Researcher: What surface does this minibinder cover?

Modeller: A largely hydrophobic patch of helices and neighbouring loops, edged with charged side chains, on thioredoxin O1, mitochondrial-like, from Pentapetalae. The structures, and whether each change helps or hurts binding, are computed predictions that no measurement has confirmed.

Researcher: The target sequence is: MTDCFTELPTTGSAENVALWSWLITGPSNIVSIESEEQFNTSLRKVQDESLPAIFYFTAVWCGPCRLLSPVIGQLSEKYPHVTTYKVDIDKEGLGNALSKLNIHSVPTLHFFQNGKKTSEVIGADVQRLKDTMEELYK

The 86-residue starting binder is: MRIEIVFENDEGIMVIVEEDGVHVLLLMNFNEGVAYAPVDRSVSRERVYRIARRALRRLGYRVLGMYEEPDDDEYLKAYRVNIRRQ

Backbone model:
């Protein structure tokens, strides 16, 4: 196992990628946050431009997150106008931003509509995740 | 048991199943008659089989066999589930 370069979520073997290719078509609106500056810039953009967006807080060690990530990927394709920002809470420099947002567990999703946070899902509640996206972004 | 269809088209279906805090993802490929089932490594093979079989029966499929696939993910394992439409 090559932990340094392991891609999330659905195993990463070439055979598994081929079996999933029929599910992953069309543009992806998932942006991985690599730094606090990128996080702050992205949040500011969402607010200033009154954008719909999802901030998905996750961690590599989080079992439920690893199952939820491909689900989020598939659901986000149904709403291509909504950018999903994937935020690994263990990335260096994010501590201040995470504290300000009261992120205390993973997975947690924050849903933005018209540049404002209107909902959140805490935990791997896929039914609520799916329902929330349909309600807000349909 | 809760079964949520995440995505479906004419080639396959993505389903997530929850039972007693255990989540099983079922990635079903209709053309190959197979479902892939990633699950937390802590869940026993027997429990995965029971959950997958019950969920697949509700979706109209009979389980023909289940085999663990090689997997280099640290936290997940995956099962290949051979299926046939009832």
């Amino acid at each position: 196992m090559t932990d340094c370069f392991t891609e999330l979520p659905t195993t990463g073997s070439a055979e598994n990628v081929a079996l999933w290719s029929w599910l992953i078509t069309g543009p992806s609106n998932i942006v991985s946050i690599e730094s606090e500056e990128q996080f702050n810039t992205s949040l500011r953009k969402v607010q200033d431009e009154s954008l719909p967006a999802i901030f998905y807080f996750t961690a590599v060690w989080c079992g439920p997150c690893r199952l939820l990530s491909p689900v989020i990927g598939q659901l986000s394709e149904k709403y291509p106008h909504v950018t999903t920002y994937k935020v690994d809470i263990d990335k260096e420099g994010l501590g201040n931003a995470l504290s300000k947002l009261n992120i205390h567990s993973v997975p947690t999703l924050h849903f933005f509509q018209n540049g404002k946070k209107t909902s959140e899902v805490i935990g791997a509640d896929v039914q609520r995740l799916k329902d929330t996206m349909e309600e807000l972004y349909k | 048991m809760r079964i949520e269809i995440v995505f479906e088209n004419d080639e396959g279906i993505m389903v997530i199943v929850e039972e007693d805090g255990v989540h099983v993802l079922l990635l079903m490929n209709f053309n190959e008659g197979v479902a892939y089932a990633p699950v937390d490594r802590s869940v026993s093979r027997e429990r995965v089989y029971r959950i997958a079989r019950r969920a697949l029966r509700r979706l109209g499929y009979r389980v023909l066999g289940m085999y663990e696939e090689p997997d280099d993910d640290e936290y997940l394992k995956a099962y290949r589930v051979n299926i046939r439409r009832q």

Taking each mutant against the best design so far, what do I5->W and G12->R do together?

Modeller: They are predicted to weaken binding. The backbone of binder I5 hydrogen-bonds to target K130, and binder G12 grazes target W22. The mutant cannot be placed reliably on the target, and neither change can be singled out as the cause.

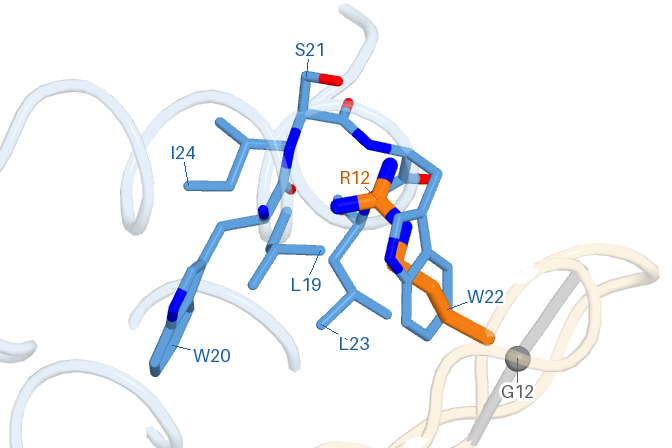
G12->R is overlaid on the earlier pose near target L19, W22 and L23, with the old residue gray, the new one orange and the target's residues blue. These views use one predicted model apiece and draw its polar contacts as dashes; a bond that most other predictions lack is treated as absent in the text.

Researcher: What about Y36->F?

Modeller: Predicted binding stays about the same, so Y36 remains. Without its hydroxyl, the ring rests against target W20 instead of N16, and binder H23 loses its hydrogen bond to the backbone of target A124. The hydroxyl seems to add little overall.

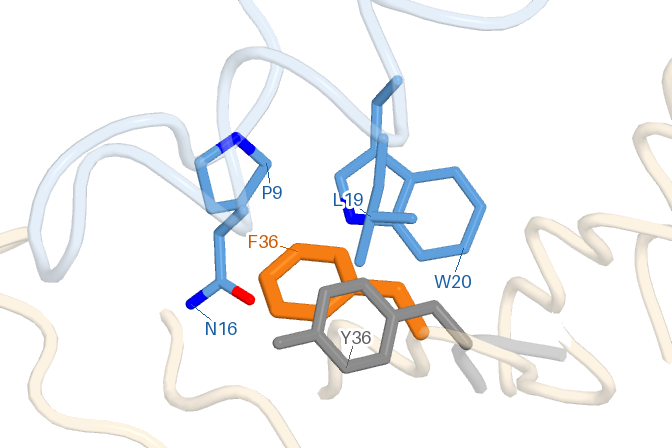
Y36->F is shown with target N16, L19 and W20.

Researcher: And L25->Y with E74->A?

Modeller: This pair is predicted to weaken binding. Binder L25 lightly touches target L67, P70 and V71, while binder E74 makes no lasting contact. Tyrosine may crowd that spot, but the mutant's placement is uncertain and the alanine could also matter.

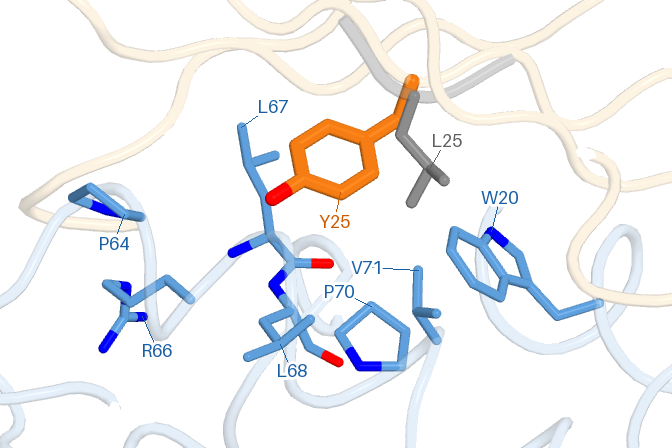
L25->Y is overlaid on the earlier pose near target L67, P70 and V71.

Researcher: How does M28->Q fare?

Modeller: It too is predicted to weaken binding. Binder M28 only brushes target W22, and the mutant has no dependable bound model, so the contacts don't explain the loss.

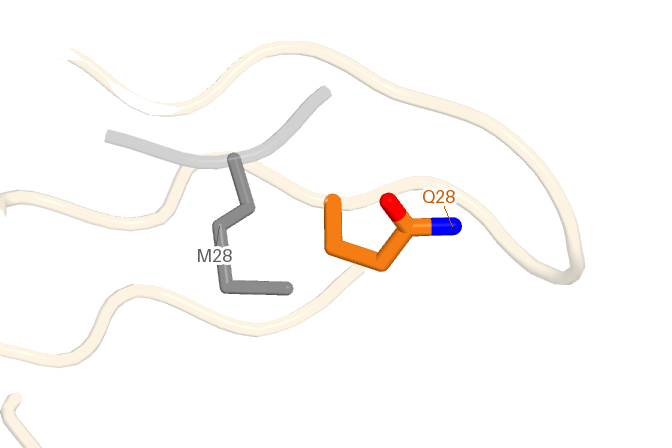
M28->Q is overlaid on the earlier pose, with no target residue close enough to draw.

Researcher: What happens with I16->R?

Modeller: Binding is predicted to weaken greatly. Binder I16, on the second strand, lies against target V71 and V126. The mutant has no reliable pose, plausibly because burying a charge between two valines is costly.

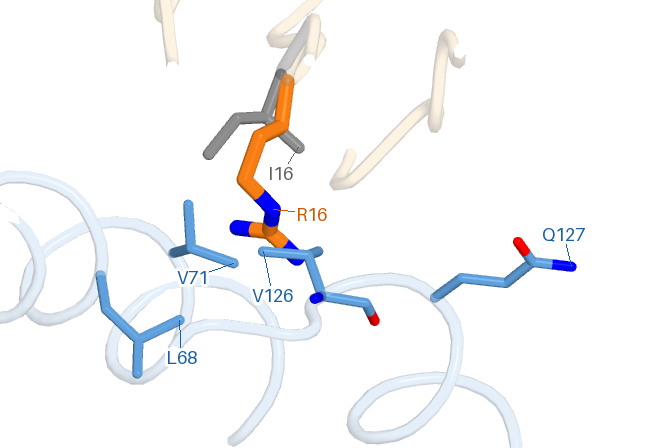
I16->R is overlaid on the earlier pose near target L68, V71 and V126.

Researcher: And G12->K?

Modeller: That is predicted to strengthen binding, making it the best design so far. Where glycine hardly reaches target W22, lysine packs against it, probably laying its long carbon chain along the ring. The binder shifts, and its E11 loses contact with W22. Arginine has a similar chain, but its pairing with I5->W hides its own effect.

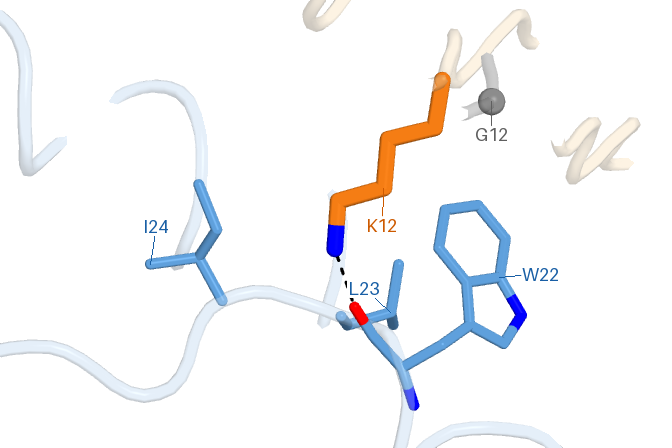
G12->K is shown with target W22, L23 and I24.

Researcher: With K12 in place, what does H23->W do?

Modeller: It leaves predicted binding essentially unchanged and is not kept. Histidine's hydrogen bond to the target A124 backbone gives way to packing against target P64 and A124. The pose shifts: binder D40 replaces D73 as the salt-bridge partner of target R66, while binder Y36 and Y75 lose contact with target L19 and W61, respectively. Gains and losses appear to cancel.

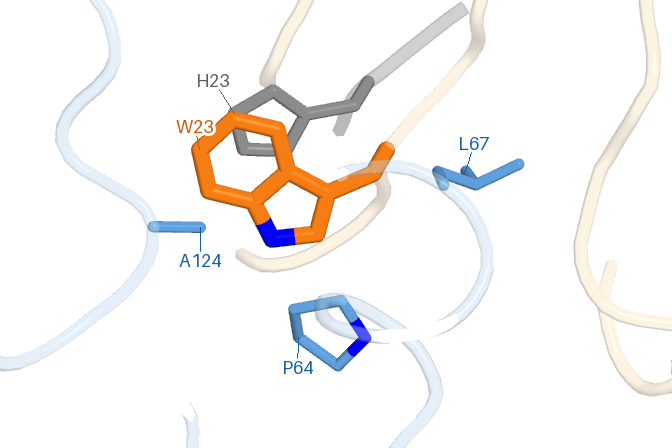
H23->W is shown with target P64, L67 and A124.

Researcher: What about I16->L with Y75->D?

Modeller: Together they are predicted to weaken binding severely, leaving no trustworthy pose. Binder Y75, in a loop, normally covers target V60, W61 and R66, and aspartate lacks its broad ring. That is the more drastic chemistry, but leucine may also fit target V71 and V126 less well than isoleucine.

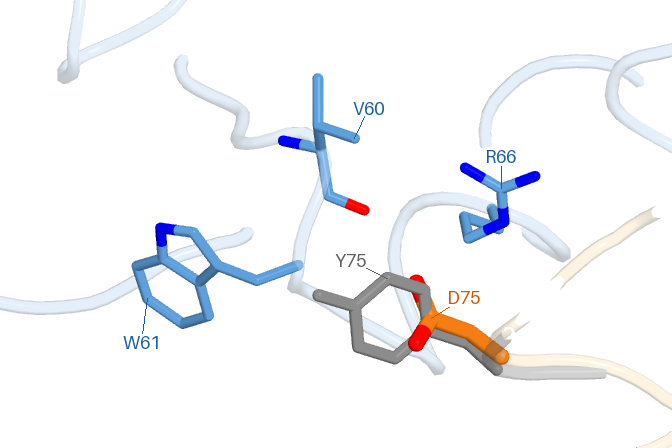
Y75->D is overlaid on the earlier pose near target V60, W61 and R66.

Researcher: And F7->E with L76->G?

Modeller: Again, binding is predicted to weaken sharply. Binder F7 rests on target Q74, and binder L76 on target R66 and L67. The mutant's placement is unresolved. Both changes remove hydrophobic packing, and glycine may also loosen its strand, so either could be responsible.

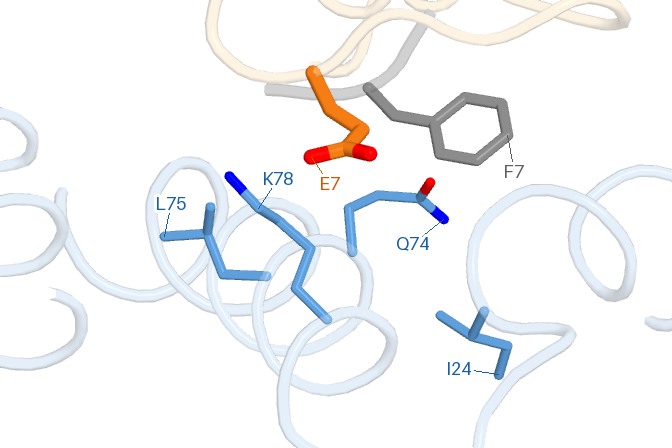
F7->E is shown with target I24, Q74, L75 and K78.

Researcher: How about E4->D with L76->I?

Modeller: Predicted binding holds level, and neither is kept. Binder E4, on the first strand, touches target V126, Q127 and K130, forming a salt bridge with that lysine. The shorter aspartate keeps only V126, but binder R2 gains a salt bridge to target D125, which may compensate. Isoleucine preserves leucine's contacts with target R66 and L67.

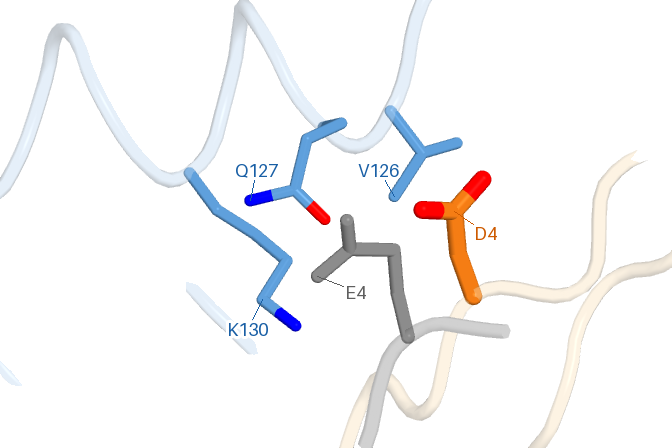
E4->D is shown with target V126, Q127 and K130.

Researcher: What does E4->N do?

Modeller: It is predicted to strengthen binding and joins K12 in the best design so far. Asparagine gives up the salt bridge to target K130 but stays against both V126 and Q127, and binder R2 again pairs with target D125. A negative charge at position 4 appears unnecessary.

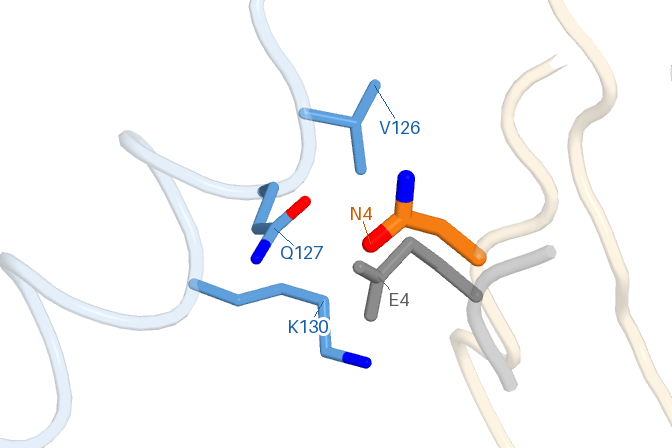
E4->N is shown with target V126, Q127 and K130.

Researcher: And N4->D from there?

Modeller: That change is predicted to weaken binding, so N4 stays. Aspartate touches target V126 but loses Q127. The two side chains are nearly the same size, which suggests that at this short reach a neutral amide suits the site better than a carboxylate.

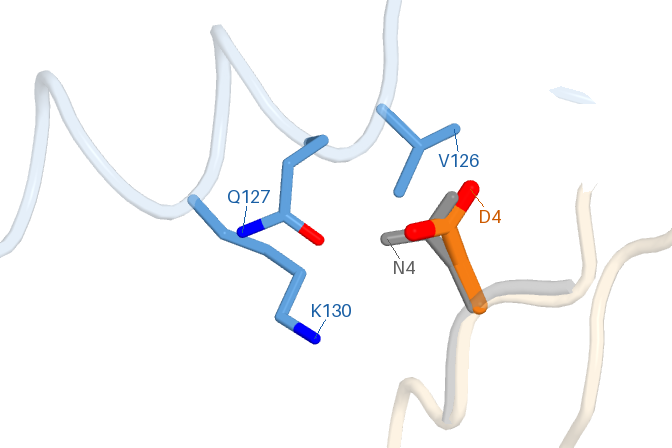
N4->D is shown with target V126, Q127 and K130.

Researcher: What about M14->R?

Modeller: A large weakening of binding is predicted. Binder M14, on the second strand, nestles among target W22, V71 and Q74. No convincing pose emerges with arginine, whose charge probably sits poorly in these mostly nonpolar surroundings.

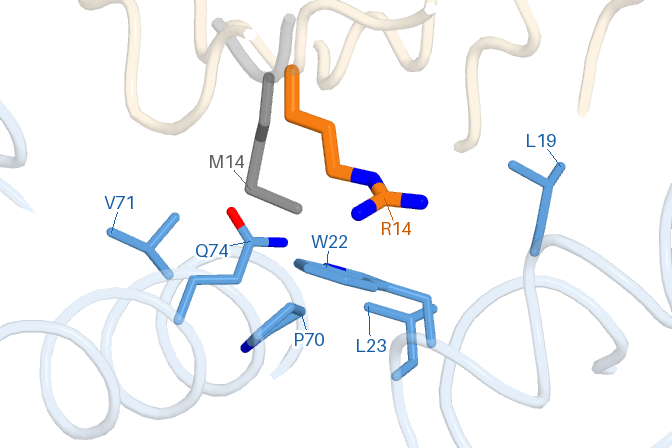
M14->R is overlaid on the earlier pose near target W22, V71 and Q74.

Researcher: And L27->M with P38->Y?

Modeller: They are predicted to weaken binding greatly. Yet binder residue 27 still meets target L19 and W22, and binder residue 38 still meets L19. The bridge from binder R2 to target D125 disappears, but the contacts don't clearly account for so large a drop or show which change causes it.

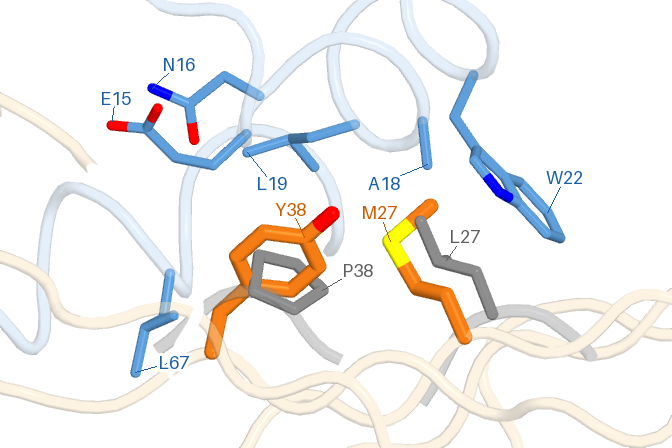
P38->Y and L27->M are shown with target N16, L19, W22 and L67.

Researcher: What happens with I16->W?

Modeller: Binding is predicted to strengthen, and W16 is carried forward. Tryptophan keeps isoleucine's contacts with target V71 and V126 and adds L67, L68 and A124. The binder shifts, and its H23 loses the hydrogen bond to target A124. The large ring seems to fill a hydrophobic hollow that isoleucine only partly occupies and arginine suits poorly.

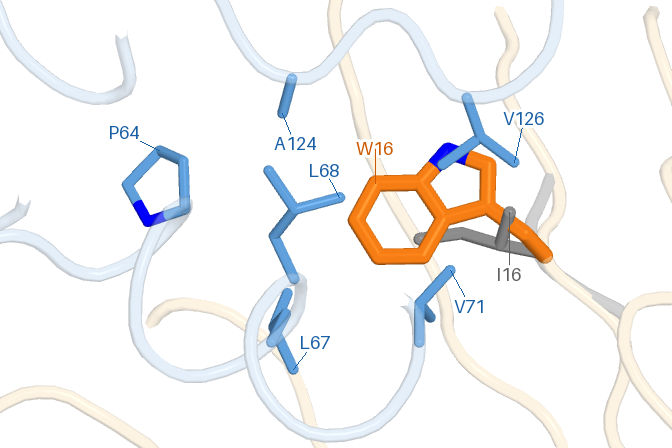
I16->W is shown with target L67, L68, V71, A124 and V126.

Researcher: And I13->A with D71->I?

Modeller: The pair is predicted to strengthen binding, and both are kept. Binder residue 13 skims target W22 before and after. In a binder loop, D71 has no steady contact, while isoleucine just reaches target N16. Such faint contacts neither explain the gain nor assign it to one change.

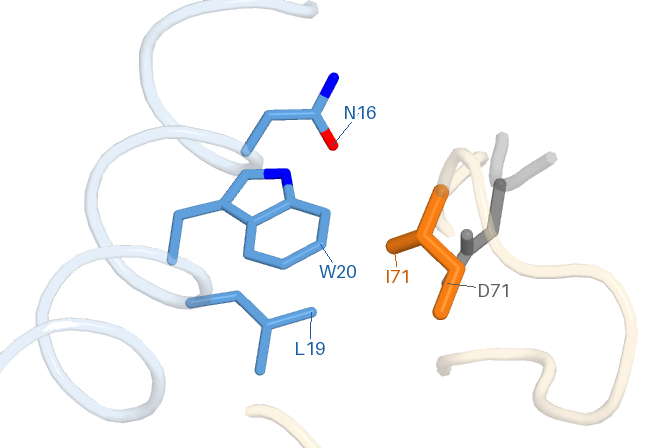
D71->I is shown with target N16, L19 and W20.

Researcher: Which design is best overall?

Modeller: The one carrying E4->N, G12->K, I13->A, I16->W and D71->I. It is predicted to bind far more strongly than the start, and its interface is modelled with confidence. Its sequence is: MRINIVFENDEKAMVWVEEDGVHVLLLMNFNEGVAYAPVDRSVSRERVYRIARRALRRLGYRVLGMYEEPIDDEYLKAYRVNIRRQ

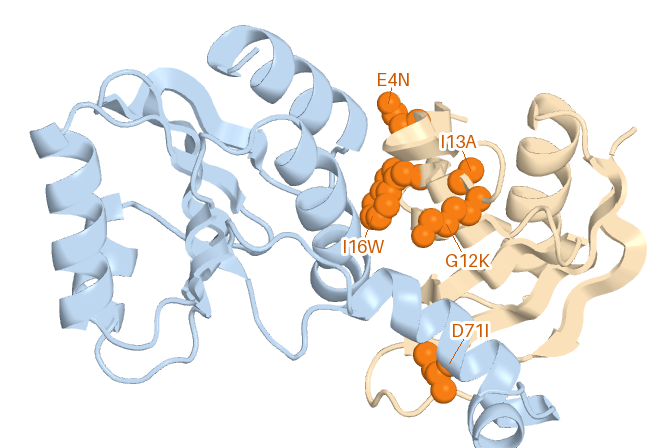
The whole final complex shows the target in pale blue and the binder in pale orange, with side chains that differ from the start as orange spheres.

Researcher: So what does this target want from a binder?

Modeller: The predictions favor a hydrophobic centre, with binder V6, M14 and a large aromatic at 16 gathered around target V71. Nearby, they favor the ring of binder Y75 against target V60, W61 and R66, and a branched aliphatic side chain at 76 against target R66 and L67. Binder F7 and the long chain of K12 cover target W22.

At the polar edge they favor asparagine at binder position 4, which in the final model hydrogen-bonds to target Q127 and K130. That model also has the binder I5 backbone bonded to target K130, and salt bridges from binder R2 and D73 to target D125 and R66, respectively.

They argue against arginine at binder positions 14 or 16, glutamine at 28, and aspartate in place of N4. Stripping the hydrophobic side chains from 7, 75 or 76, or putting large aromatics at 5, 25 or 38, also looks unfavorable, though that evidence comes only from paired changes.